Tuning a minibinder against a pentapeptide repeat protein

The target is a pentapeptide repeat-containing protein from Streptomyces racemochromogenes: MLHAVARGAVLRGARMPGADLYRAHLEAAVLDEADLTGASLVKAELDGASLRGARLDGADFGSVEMYDVDAREASLDAVDLRGADLSDASVAQTFMQVVLDDRTVVDGLTGTVFGPAVVVDAEGRRELSGADLESWLNSKGAKVRVLPS

The starting design is a 79-residue minibinder: SLVKEVKAKGPKIFFKEFKAVMEKEDKKFEKELKREGKEWSEEADDEMRERVFVDFAAKFNKRLNAKVEKARKIDEARQ

Backbone model:
Amino acid sequence: MLHAVARGAVLRGARMPGADLYRAHLEAAVLDEADLTGASLVKAELDGASLRGARLDGADFGSVEMYDVDAREASLDAVDLRGADLSDASVAQTFMQVVLDDRTVVDGLTGTVFGPAVVVDAEGRRELSGADLESWLNSKGAKVRVLPS
Amino acid sequence: SLVKEVKAKGPKIFFKEFKAVMEKEDKKFEKELKREGKEWSEEADDEMRERVFVDFAAKFNKRLNAKVEKARKIDEARQ
């Protein structure tokens, strides 16, 4: 089975709704304003990529590698981030309505965002927003501000 | 339920409206830099975007919460 390889590709505004990008190699790719609505990026490698203003609604980012990704102003409604590595990523200026779990790495994550997000952990499946979401994220090493809902 | 429908639409409306606001603010910021004889910088751009976001988000959140509460009353009446 072949996985897509597009390291450093310039795909600004690319239309890829529902795309199968499972284990794709997209390191340092420029995906600004791309349409990835409903795409599967499970286990994809996006380190250093740019997703500024991208449409990611309903996408599956499970176990994705997103070190140092710039996702500011991206649309993140119903995005699955369970198991994702978001170390040093930026998600500012958006609704961050995502699914997170204990495996999601948020060390160094920055941004001012809205919730709510769904957290799946030992306490079950919970919806967190505002200060509760901010505390959850920042207790895990993030540097985010979550505006009140 | 109507509450669920209103909440589900919020992020899409936010994304569309905020994108439009930022397009206007980008142009305004560029004109201000030229008027003042200043060069563009990433730091100044980031500060402008954060200020615009925080202001827009506060107003949007008030509007969304009002719609959710209205929807809640309708859902309760249909119980």

The site combines nonpolar target residues (F95, F114, L147) with polar ones (Q93, T112) and charged ones (R55, R72, E73, R145), spread across strands and loops. Two binder helices lie against it. The first presents P11, F14, F15 and F18, while the second presents D46, R49, E50, F53, A57, F60 and N61.

Every structure and binding effect here is computed, not measured. Each round makes substitutions in the best binder so far, the incumbent, and they carry forward only if the variant beats it.

Round 1. Q: Binder F53 rests against target Q93, T112, V113 and L147, while its neighbor V54 grazes target R145. What is the impact of F53T with V54Y? A: Predicted binding strength decreases sharply, and the variant has no reliable placement on the target. Threonine probably cannot cover the surface that the ring did, though the bulky tyrosine may also contribute.

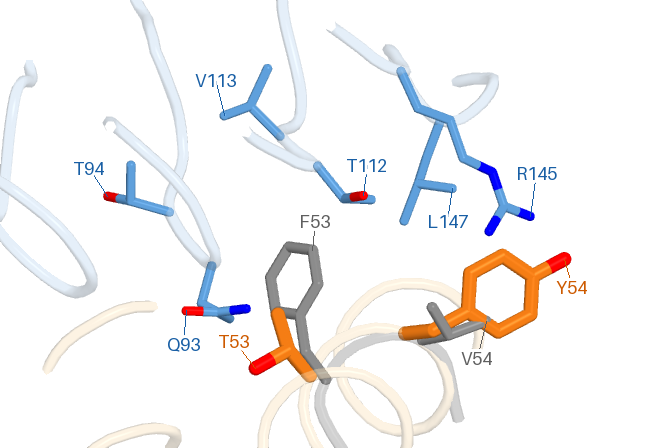
F53T and V54Y overlaid on the incumbent's pose near target Q93, T112, R145 and L147, with old side chains gray, new ones orange and target residues blue. Dashes in these pictures mark polar contacts in a single prediction; a bond that most other predictions lack is treated as absent in the text.

Round 2. Q: Binder F15 lies against target R55, A74 and S75, and binder L64 just reaches target F95. Should F15Y with L64F be avoided? A: Not necessarily; the pair is predicted to be neutral, so the incumbent stays. Y15 keeps target R55 and S75, gives up A74 and hydrogen-bonds to the target's G53 backbone. F64 makes no lasting contact, and binder F53 picks up target T94. The gains and losses may simply cancel.

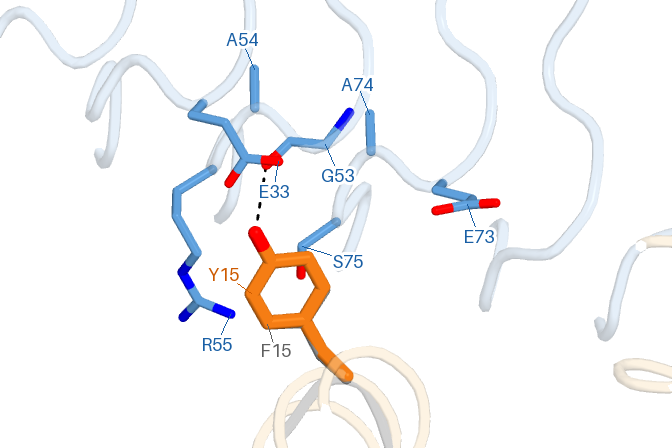
F15Y beside target G53, R55, A74 and S75.

Round 3. Q: Binder F14 meets the rings of target F95 and F114, and binder F53 covers the patch around target V113. What happens when the binder carries F14L and F53L? A: Modelled binding deteriorates, with no dependable bound arrangement. Leucine is still hydrophobic, which suggests that ring size or flatness matters at one or both positions.

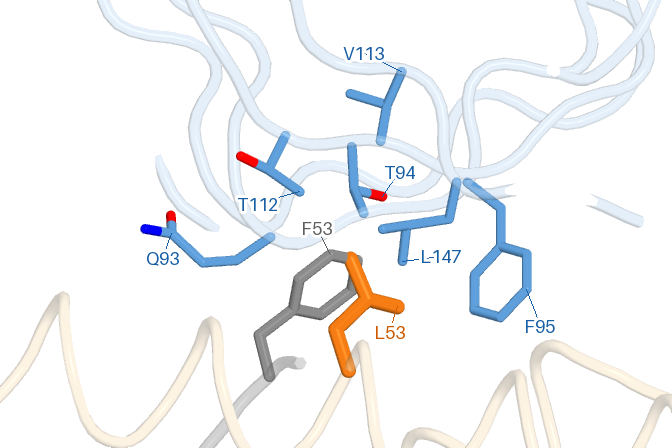
F53L among target Q93, T112, V113 and L147.

Round 4. Q: On the first helix, P11 sits against target D77 and F95, and M22 brushes target E73. How do P11L and M22H affect binding strength? A: It decreases in the prediction. The binder's position becomes uncertain, so contacts cannot explain the drop. One possibility is that leucine fits poorly where the compact proline sat.

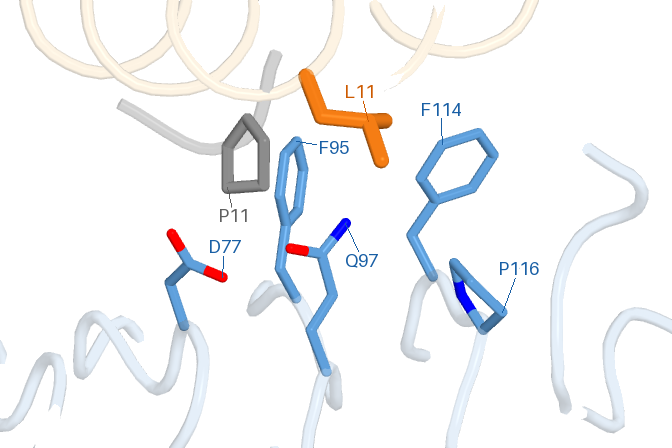
P11L near target D77, F95 and Q97.

Round 5. Q: Binder F14 leans on target F95 and F114, and binder F53 on target Q93, T112, V113 and L147. Should F14H with F53M be avoided? A: Yes, predicted binding drops, and no clear pose emerges. Histidine is a smaller, more polar ring and methionine is a flexible chain, so either may be a poor stand-in for phenylalanine's broad nonpolar face.

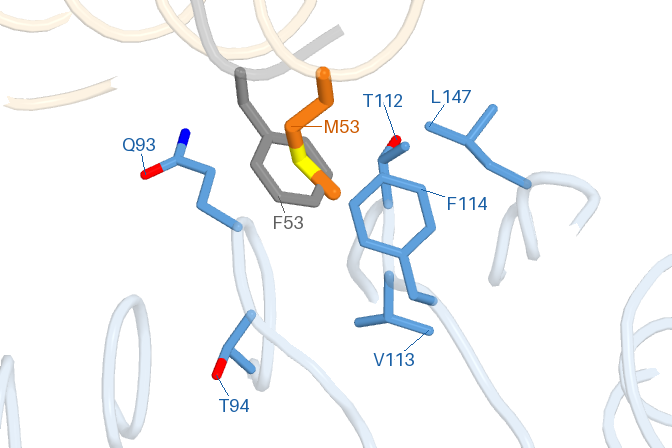
F53M with target Q93, T112, V113 and L147.

Round 6. Q: Binder F15 covers target R55, A74 and S75, while binder V54 skims target R145. What happens with F15T and V54Y? A: Binding is expected to deteriorate, and the variant cannot be placed with confidence. Threonine may be too short to reach those target loops. V54Y also appears in round 1, but never alone, so its share is unknown.

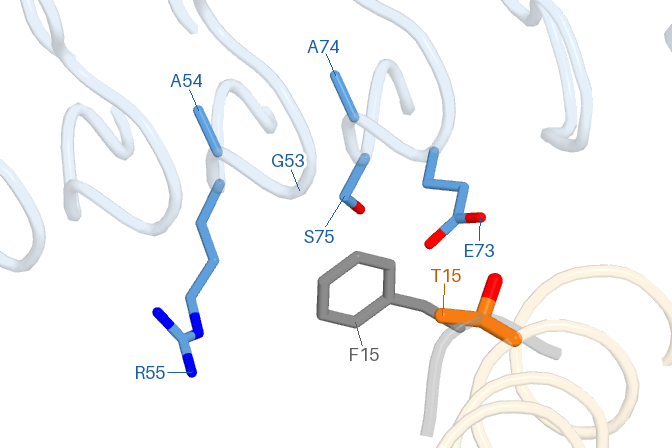
F15T next to target R55, A74 and S75.

Round 7. Q: On the first helix, G10 only grazes target F95, and V21 has no regular partner on the target. What is the impact of G10A with V21L? A: Predicted binding strength increases, and this variant becomes the incumbent. A10 now nestles against target F95 and binder F53 adds target T94, while L21 stays off the interface. Alanine supplies a methyl group and favors a helix more than glycine does. Either effect could help, though a contribution from L21 cannot be excluded.

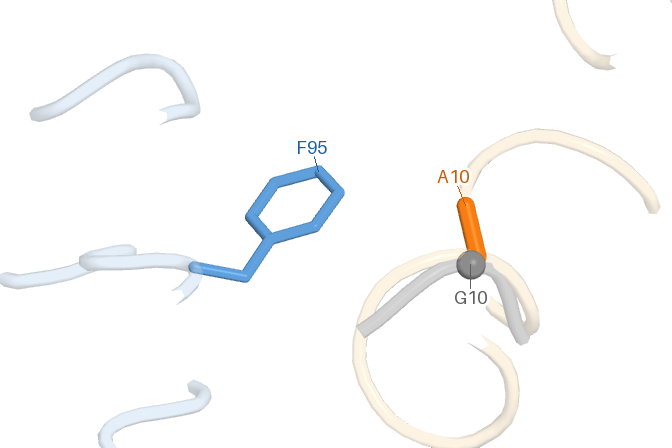
G10A beside target F95.

Round 8. Q: In the incumbent, E50 hydrogen-bonds to target Q93 and T112 and forms a salt bridge with target R145, while binder V54 rests on target L147. Should E50R with V54E be avoided? A: Yes, computed binding drops steeply, leaving no trustworthy pose. The pair would put a positive charge near a target arginine and a negative one against a target leucine, and both are plausibly costly.

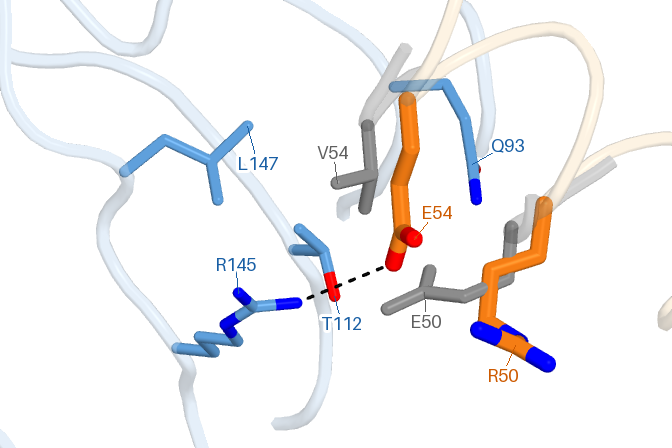
E50R and V54E overlaid on the incumbent's pose, with target Q93, T112, R145 and L147.

Round 9. Q: Binder A20 makes no consistent target contact, and A57, on the second helix, now only brushes target L147. What happens when the binder carries A20E and A57V? A: Predicted binding improves greatly, and both substitutions pass into the incumbent. V57 presses on target F114 and L147, and binder N61 gains a hydrogen bond to the target's S149 backbone, although A10 loses its packing on target F95. Valine probably fills a hydrophobic gap. E20 has no steady target partner, but it could help indirectly.

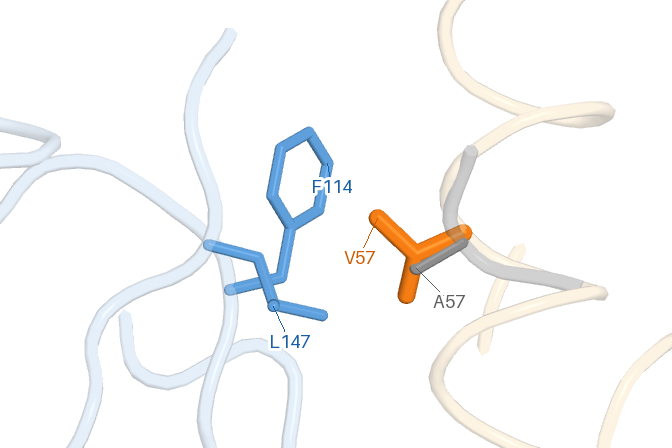
A57V with target F114 and L147.

Round 10. Q: Binder F14 contacts target F95 and F114, and binder E50 links target Q93, T112 and R145. What do F14Y and E50A do to binding strength? A: It is predicted to decrease sharply. Y14 keeps both aromatic partners, but A50 scarcely reaches target Q93. Binder F53, F56 and V57 gain contact with target F95 as P11 loses it, and N61 lets go of target S149. Losing the glutamate's polar network is the likelier cause, though the tyrosine is not tested separately.

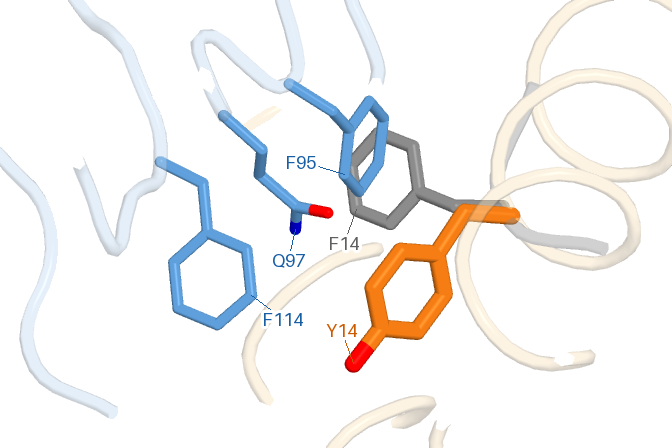
F14Y near target F95, Q97 and F114.

Round 11. Q: Binder D46 forms a salt bridge with target R72, and binder N61 touches target F114 and S149. Should D46E with N61Q be avoided? A: Not necessarily; the prediction is neutral, and the incumbent holds. E46 keeps the salt bridge and adds a hydrogen bond to target Q93. Q61 keeps its packing but loses the backbone hydrogen bond to target S149. Binder R49 also gains target Q93, and F53 gains target F114. Both positions seem to accept a longer side chain of the same chemistry.

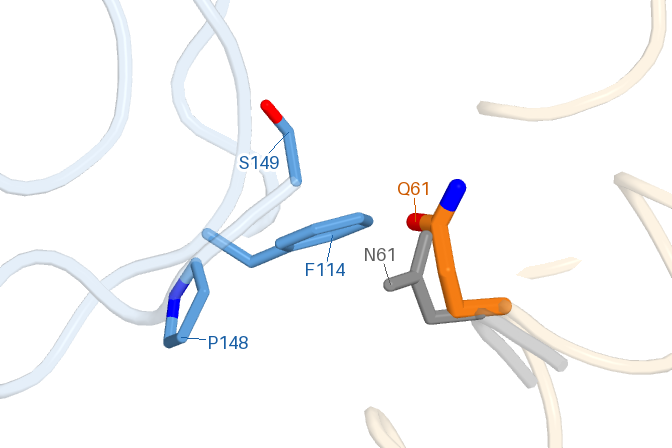
N61Q beside target F114, P148 and S149.

Round 12. Q: Binder D46 pairs with target R72, and binder E50 with target Q93, T112 and R145. What happens with D46M and E50D? A: Modelled binding stays about level, so neither is kept. M46 merely skims target R72 and Q93, and D50 retains only the hydrogen bond to target T112. Both salt bridges therefore look dispensable here. Set beside round 10, this hints that an acid able to reach T112 may be enough at binder position 50.

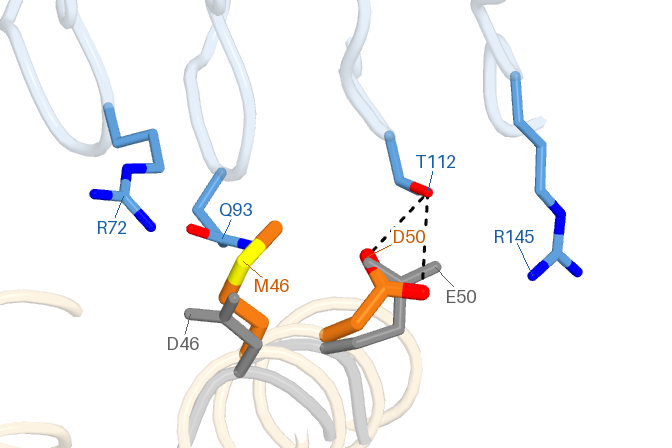
E50D and D46M with target R72, Q93, T112 and R145.

Round 13. Q: Binder F15 sits on target R55, A74 and S75, while binder E50 engages target Q93, T112 and R145. What is the impact of F15Y with E50H? A: Computed binding strength decreases greatly, and the bound arrangement is unresolved. Because F15Y belongs to a neutral pair in round 2, suspicion falls on histidine, which lacks both the charge and the shape of a carboxylate.

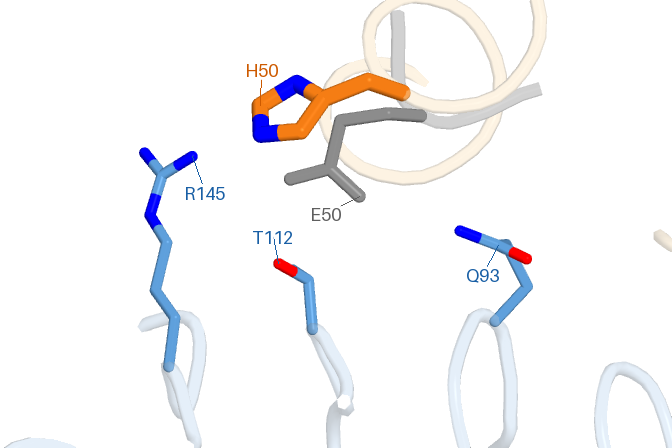
E50H overlaid on the incumbent's pose near target Q93, T112 and R145.

Round 14. Q: Binder F53 spans target Q93, T94, T112, V113 and L147, and one helical turn along, V57 meets target F114 and L147. Should F53Y with V57L be avoided? A: Yes, predicted binding drops heavily, with no convincing pose. Both side chains grow, so crowding is a reasonable guess, as is the cost of burying tyrosine's hydroxyl.

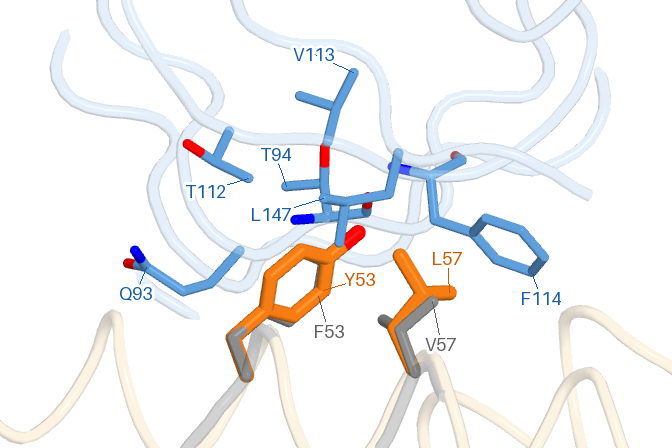
F53Y and V57L overlaid on the incumbent's pose, with target T112, V113, F114 and L147.

Round 15. Q: Binder K31, on the first helix, has no stable target contact, whereas V57 lies against target F114 and L147. What happens when the binder carries K31A and V57S? A: Binding is expected to deteriorate badly. S57 hardly reaches target L147, and A31 remains off the interface. Binder N61 loses its hydrogen bond to target S149, and F15 loses target A74. A small polar residue probably reopens the gap that valine filled, echoing round 9, although K31A may play a part.

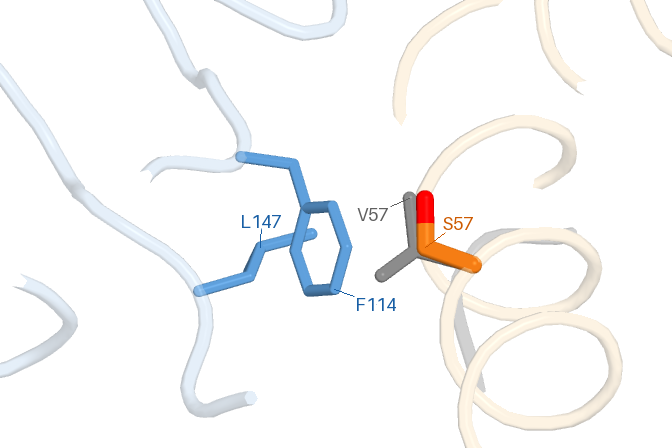
V57S next to target F114 and L147.

Round 16. Q: Binder F18 rests on target E73 and Q93, and binder M22 lightly touches the same E73. How do F18N and M22K affect binding strength? A: The prediction is a steep decrease, with no settled placement. Lysine might in principle attract the target glutamate, but any such benefit seems outweighed, perhaps by the loss of the ring's broad packing surface.

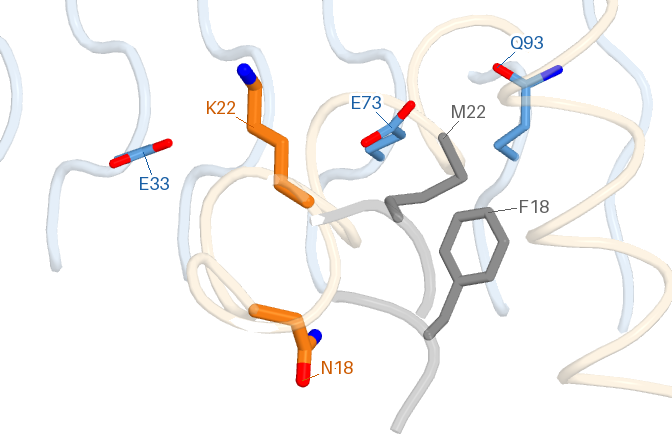
F18N and M22K overlaid on the incumbent's pose near target E33, E73 and Q93.

Round 17. Q: Binder R49 forms a salt bridge with target E73 but sits near the like-charged target R52, and binder F53 covers the patch around target V113. Should R49E with F53A be avoided? A: Yes, modelled binding drops sharply, and no reliable pose is found. Alanine removes the ring, while the charge reversal would exchange repulsion from R52 for repulsion from E73. Either could account for the loss.

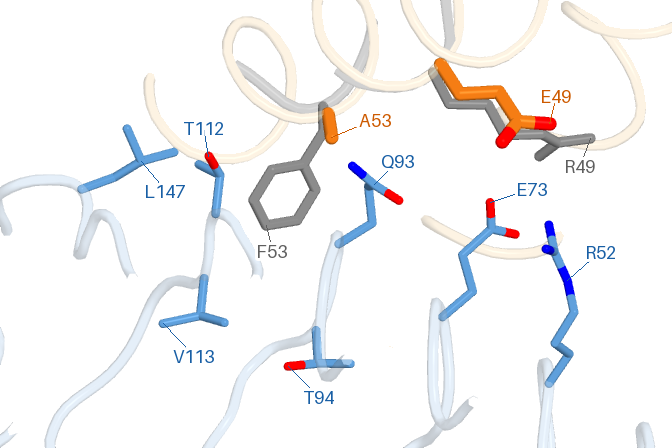
F53A and R49E overlaid on the incumbent's pose, with target R52, E73, Q93, V113 and L147.

Round 18. Q: Binder F14 still meets target F95 and F114, and binder F53 still stretches from target Q93 to L147. What happens when the current incumbent carries F14L and F53L? A: Predicted binding deteriorates greatly, and the binder's position is uncertain, as in round 3. The substitutions adopted since then apparently cannot make up for losing both rings.

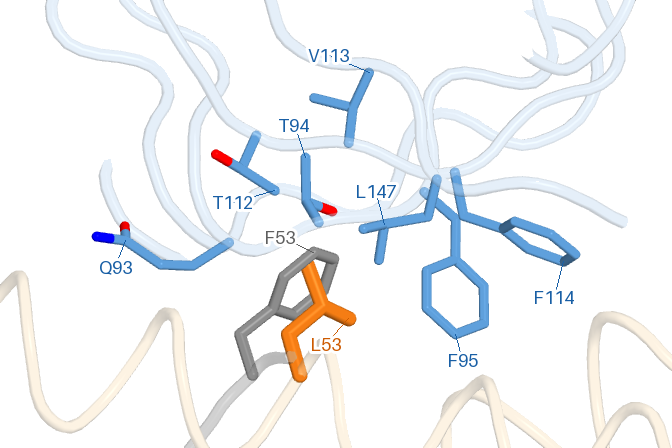
F53L among target Q93, F95, T112, V113, F114 and L147.

The best design is the round 9 incumbent, which carries G10A, A20E, V21L and A57V and is predicted to bind far better than the start: SLVKEVKAKAPKIFFKEFKELMEKEDKKFEKELKREGKEWSEEADDEMRERVFVDFVAKFNKRLNAKVEKARKIDEARQ

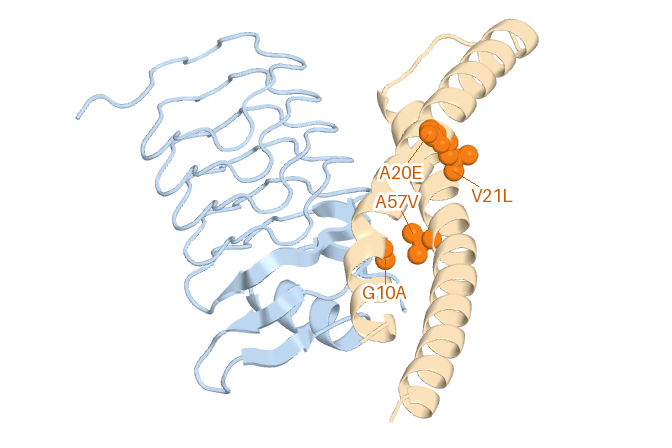
The whole final complex, with the target pale blue, the binder pale orange and the side chains that differ from the start as orange spheres.

For this target, the predictions favor a binder face built on phenylalanine: F14 against target F95 and F114, F18 against target E73 and Q93, and F53 across the patch around target V113. Every variant that replaces one of these fares worse, although each also carries a second substitution. Binder position 15 appears to accept either phenylalanine or tyrosine, and the compact P11 is best left in place.

Beside the rings, the predictions favor valine at binder position 57, packing on target F114 and L147, and an acid at position 50 that hydrogen-bonds to target T112. Alanine at 10 with leucine at 21 is also favored, while positions 46 and 61 look more forgiving. The changes to avoid are shrinking the aromatic residues, replacing the acid at 50 with a neutral or positive side chain, making 57 small and polar, and enlarging 53 and 57 together.